A phenylalanine on a loop of the Na(+)/H(+) antiporter NhaA 2, from an unclassified Anaeromyxobacter, sits where both contact helices of our 90-residue minibinder can reach it. Nearby are a second phenylalanine and several positively charged side chains.

The target sequence: MLYEYSDYECPFCARSHEANKPILASRPDVKVVRRHFPLDDTCNPKLTRPFHVGACDLARAAICAEAQGRFEQMDDALFRNQAQKAPVRELARRIGLDVPRFDACLSSPETEKRLADDIESAIQAGVRGTPSYVYGGKVYPGDLATLLGAKPAATSGG

The starting binder, our first lead: GEVSEELKKEIEELMDEAKKVIEREYERVEEEEEEGEEGREKARKLSILMFILLYLFEYYQKHKDNDEDAAKIIVILLKIMLKMVEEIMQ

Predicted starting complex, target first:
Amino acid sequence: MLYEYSDYECPFCARSHEANKPILASRPDVKVVRRHFPLDDTCNPKLTRPFHVGACDLARAAICAEAQGRFEQMDDALFRNQAQKAPVRELARRIGLDVPRFDACLSSPETEKRLADDIESAIQAGVRGTPSYVYGGKVYPGDLATLLGAKPAATSGG
Amino acid sequence: GEVSEELKKEIEELMDEAKKVIEREYERVEEEEEEGEEGREKARKLSILMFILLYLFEYYQKHKDNDEDAAKIIVILLKIMLKMVEEIMQ
């Protein structure tokens, strides 16, 4: 199981999102589990002052789109929205979400628990920044291509 | 010893500047992807500097109230980091 930790305001993550598409398309045997690690002090205890202001809310938007089966569409929209910073409700409308349900989800205890669990799992794994990949209990900062460069059975290197 | 408010302010301003500079220069490198291998090398170095900046942010948070020497070290390292960005972009 390979985990990818990301932050929707991280420009390195936005590049990885696009760069990883052909890599993963050529490796259908690889499953990536997406987890959130927003570099935002309002939800991430690794930060005690502002860094990527608003990133926690973007993570919540992705969680809530996932709850309606539209994670991939919101994921694309959020990374491509770094320059324009359209409100997440507008992105939700564009990808066809039930907006009242999305709004209620953004502040729900279930969303807060999922976000906190993702962040805690990153901290326990030793993730320090984004993007980071976790495989076989080891952290690989920033480089999915190198992690997957070996033959399928050997990519767990570490 | 206690870390002065002036030193805390200096550190926080340098951290904000480093984040801004690293991300801005990274975005410039991405817009100029046609530089090939040199652009990819610059992008890789800037990514590494961002991970180091985040480590310094964590280290500062641990020590900001009770270790003036650590705070002074952080100032020096942030200034070095900013110079390294300039050299990467040469």

All structures and mutation effects here come from computational predictions of the interface, with nothing measured in a lab. Those two target phenylalanines are F51 and F12, and the binder also has an F51 of its own. Mutations are always in the binder.

Q: Is predicted binding better after K19L and L54M, or not?

A: It's worse, so the starting design stays. Both positions still touch target F51, position 54 keeps target L39, and binder E23 adds contact with target H52. These contacts don't explain the drop.

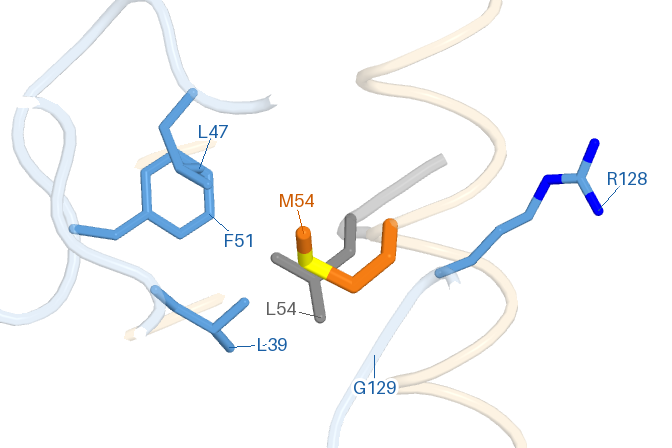
L54M is shown with the old side chain in gray, the new one in orange, and target L39, L47, F51, R128 and G129 in blue. Only one of the repeated predictions is pictured each time, with dashes for its possible hydrogen bonds; a bond that most other predictions lack is treated as absent in the text.

Q: Where does the M15F mutant land relative to the current lead?

A: About on par in the prediction, and it isn't kept. Neither side chain at this first-helix position makes steady contact with the target, so the ring probably has little to grip.

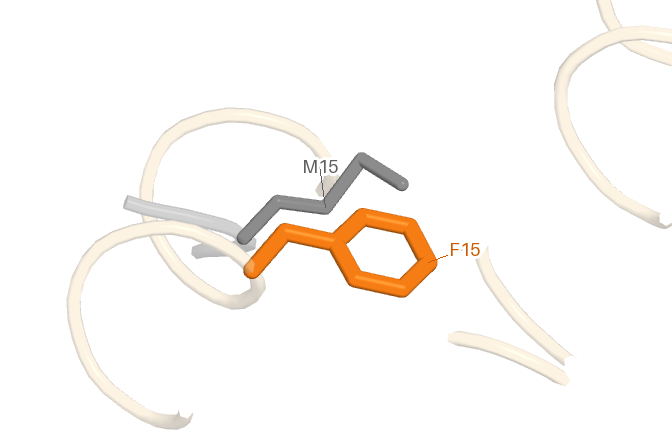
M15F is shown with no target residue close enough to draw.

Q: True or false: K64H boosts the binder's predicted affinity.

A: False; it stays about level, and the lead is unchanged. The binder's loop lysine only grazes target T48, and histidine makes no lasting contact. Binder Q61 gains backbone hydrogen bonds to target K46 and T48, without evident benefit.

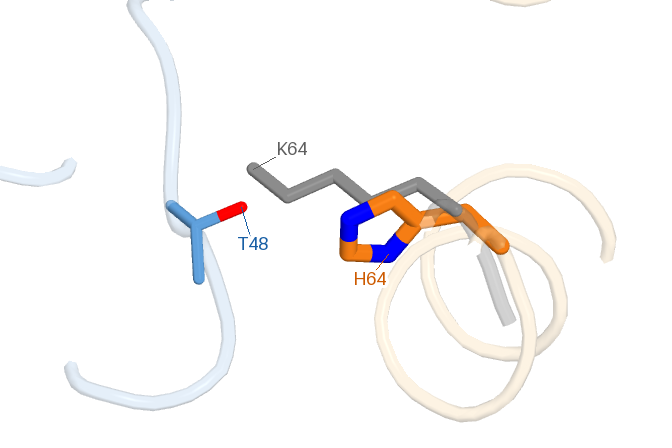
K64H is shown beside target T48.

Q: Is modelled binding better after L46I and F51I?

A: No, it's far worse, and both are dropped. In the lead's second helix, L46 brushes target F12 while binder F51 lies against target G129, T130 and P141. The mutant can't be placed reliably, so its contacts are unknown. Losing a flat ring against those residues is a plausible cause, but the mutations aren't separated here.

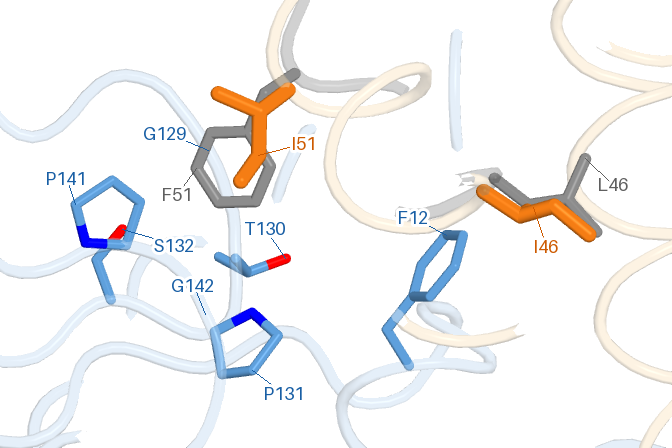
F51I and L46I are shown with target residues including F12, G129, T130 and P141.

Q: Where does the mutant with K19R and M50F land?

A: Above the current lead in predicted binding, so both mutations carry forward. On the first helix, R19 keeps contact with target F51 and adds a hydrogen bond to its backbone. On the second, F50 retains methionine's contacts with target F12 and F51 and also reaches C10 and L39. Binder I22 now meets target F12 too. The ring may fill this hydrophobic patch better, though either mutation could contribute.

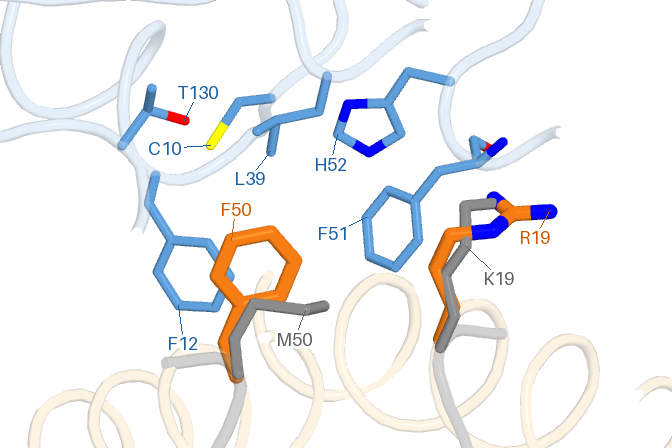
M50F and K19R are shown with target C10, F12, L39, F51, H52 and T130.

Q: True or false: L54R with F57Y raises expected affinity.

A: False; it goes down, and neither is kept. Both second-helix positions hold their contacts, including target F51, while R54 and Y57 add hydrogen bonds to the backbones of target R128 and R49, respectively. Those bonds may not repay the cost of pulling polar groups out of water.

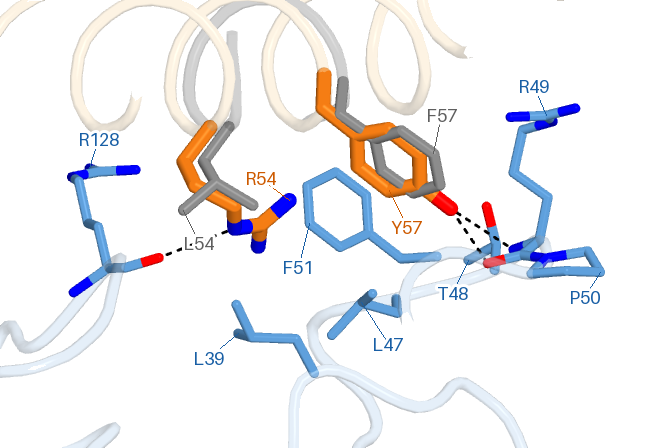
L54R and F57Y are shown with target residues including L39, R49, F51 and R128.

Q: Is binding predicted to improve after A43S and L53E?

A: No, it's worse, and the lead stands. Binder position 43 has no steady target contact either way. Binder L53 rests against target F51, whereas glutamate hardly reaches it, suggesting that a charge is a poor replacement beside this ring.

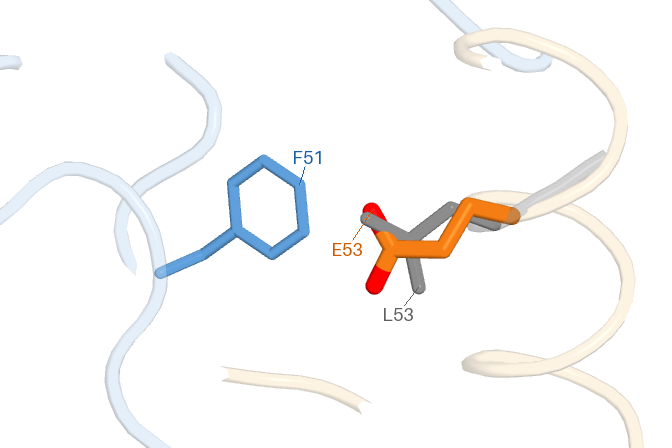
L53E is shown next to target F51.

Q: Where does the mutant with R19K and F50A fall against the current lead?

A: Below it in the prediction, so R19 and F50 stay. Lysine preserves the backbone hydrogen bond to target F51. Alanine, however, loses target C10, L39 and F51, keeping only F12, and binder I22 loses its own contact with F12. That points to the missing ring as the likelier cause.

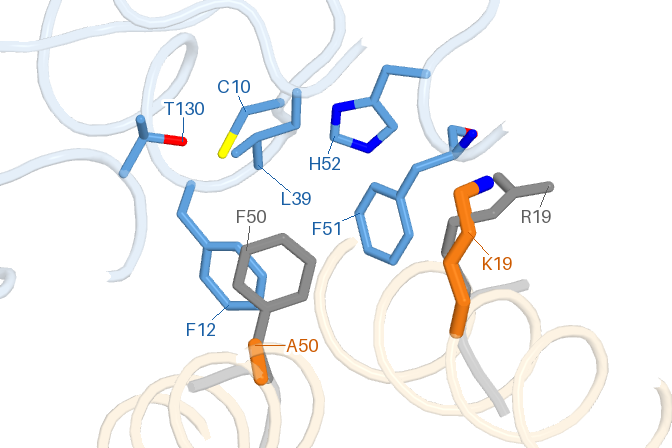
F50A and R19K are shown with target C10, F12, L39, F51, H52 and T130.

Q: True or false: Y26F increases computed affinity.

A: True, it goes up, and this mutant becomes the current lead. Either ring on the first helix sits against target P11, F12 and R15, and elsewhere binder Y55 gains contact with target R128. Only a hydroxyl is removed, so this spot appears to prefer a fully nonpolar ring.

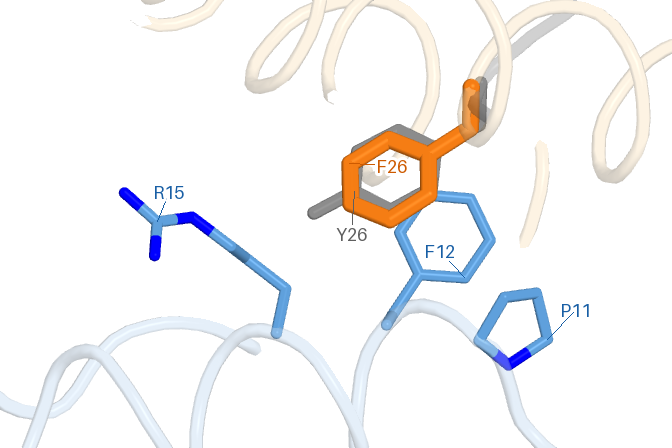
Y26F is shown with target P11, F12 and R15.

Q: Is predicted binding better after E30I and F50Y, or not?

A: It's worse, and both are discarded. I30 still touches target R15 but cannot form glutamate's salt bridge. Y50 gains a hydrogen bond to target H52 while giving up C10 and L39. Either the lost charge pairing or the lost packing could be responsible.

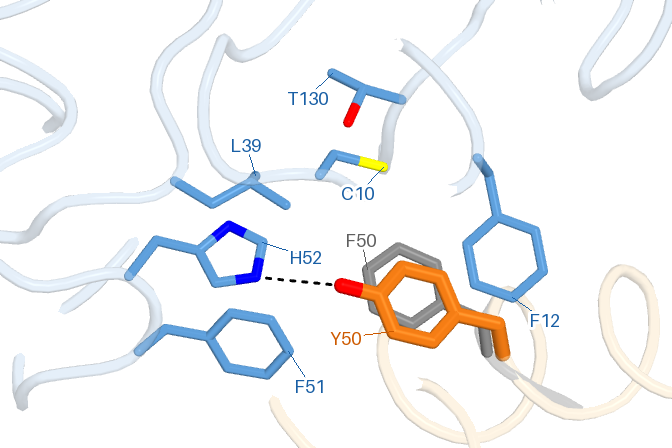
F50Y is shown with target C10, F12, L39, F51, H52 and T130.

Q: Where does the mutant with F26M and L46I land?

A: Far below the current lead in modelled binding, so it is set aside. M26 keeps target F12 and R15 but loses P11, as does binder E27. The salt bridge to target R15 passes from binder E30 to E33. Position 46 still touches target F12, which casts suspicion on losing the ring, although L46I also appears in the earlier steep drop.

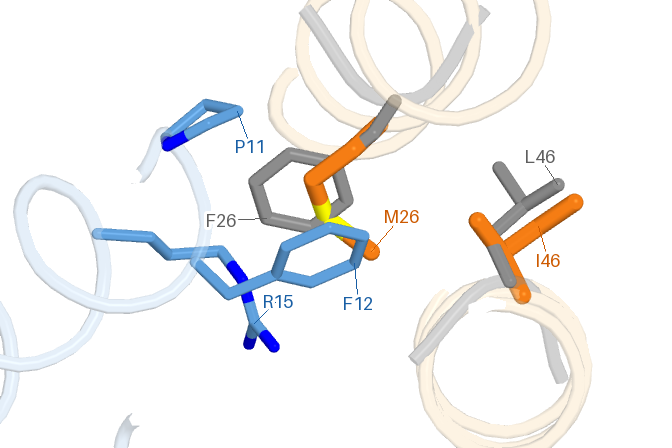
F26M and L46I are shown with target P11, F12 and R15.

Q: True or false: E23T with L46E strengthens predicted binding.

A: False; it falls sharply, and the lead holds. The binder adopts a different pose. Position 23 trades target P11 and a hydrogen bond to H52 for contact with P141, while position 46 leaves target F12 for a salt bridge with R128. A new charge pair apparently can't make up for the original fit.

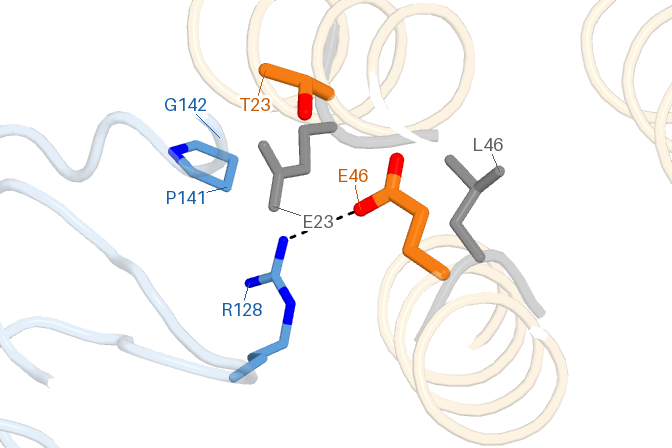
E23T and L46E are shown near target R128, P141 and G142, with the old binder laid onto the new pose.

Q: Is binding expected to be better after F26Y and F50Y?

A: No, it's far worse, so both phenylalanines stay. Y26 keeps the same neighbors, while Y50 again exchanges target C10 and L39 for a hydrogen bond to H52. Binder D16, L46 and L53 also lose their respective contacts with target R49, F12 and F51. Tyrosine at 26 has already scored below phenylalanine on its own, and a hydroxyl at 50 may compound the damage.

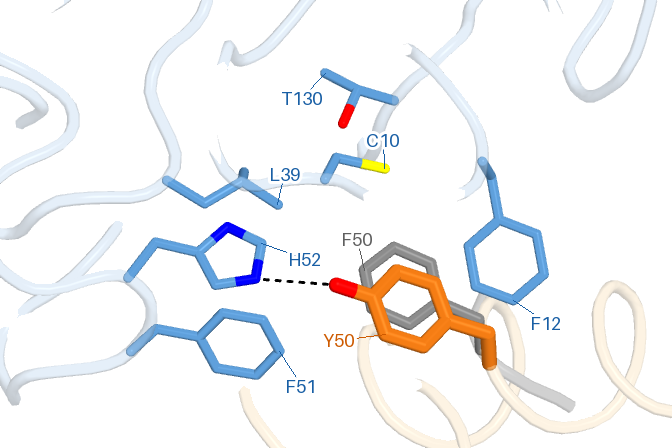
F50Y is shown among target C10, F12, L39, F51, H52 and T130.

Q: Where does the mutant with S47F and F57I stand relative to the current lead?

A: Above it in the prediction, and both carry forward. On the second helix, S47 touches only target F12, whereas F47 also reaches P131, P141 and G142. I57 keeps target F51 but gives up L47 and R49. The new ring against two prolines is the likelier source of the gain, though neither mutation is tested alone.

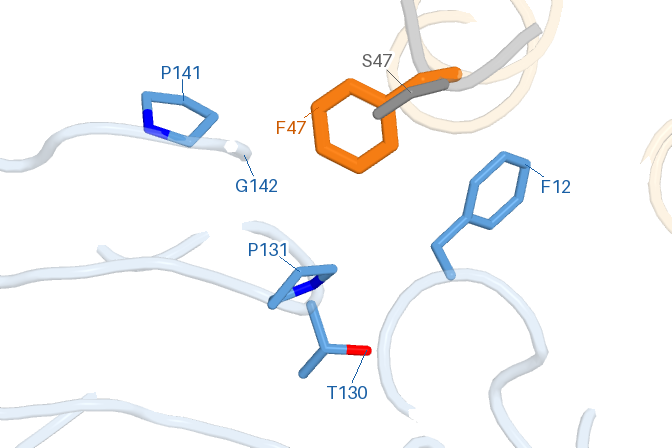
S47F is shown with target F12, T130, P131, P141 and G142.

Q: True or false: Y60W boosts modelled affinity.

A: False; it stays roughly level, and Y60 remains. Neither ring engages the target steadily. Binder E12, M15 and I57 gain contacts with target R49, but these bring no clear advantage.

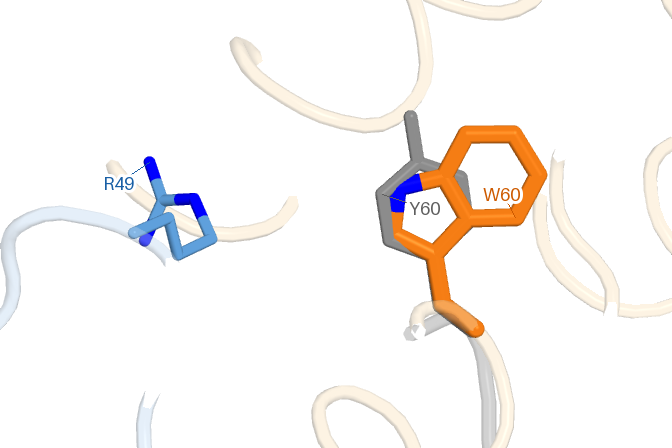
Y60W is shown near target R49.

The best design overall carries K19R, Y26F, S47F, M50F and F57I. It is predicted to bind far better than the start, with a confidently modelled interface.

Its sequence: GEVSEELKKEIEELMDEARKVIEREFERVEEEEEEGEEGREKARKLFILFFILLYLIEYYQKHKDNDEDAAKIIVILLKIMLKMVEEIMQ

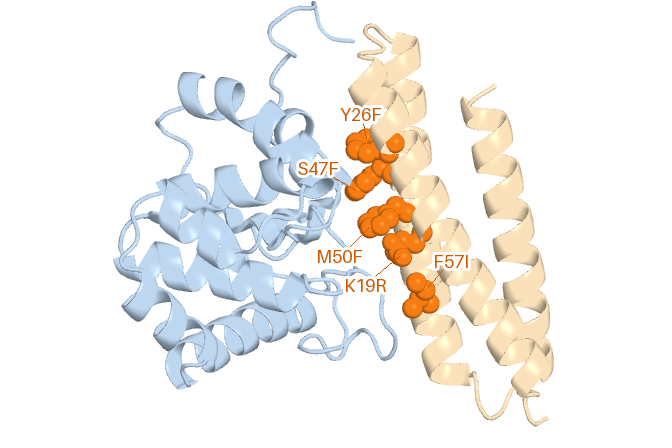
The final complex is shown with the target in pale blue, the binder in pale orange and the side chains that differ from the start as orange spheres.

So what does this target want? The predictions favor a nonpolar face around target F12 and F51, built on binder phenylalanines: F26 against target P11 and F12, F47 against P131 and P141, F50 in the patch lined by C10 and L39, and binder F51 against target G129 and T130. Leucines at binder positions 46, 53 and 54 and isoleucine at 57 complete it. Among these, only the preference at 26 rests on a single mutation.

Around that face, the favored design pairs binder E12 and D16 with target R49, binder E30 with target R15, and binder E58 with target K46 and R128. Binder R19 and E23 supply hydrogen bonds to the target's F51 backbone and to H52. The predictions argue against replacing the central rings with smaller side chains, adding hydroxyls at 26 or 50, or swapping those leucines for charged residues, even when a new hydrogen bond or salt bridge appears.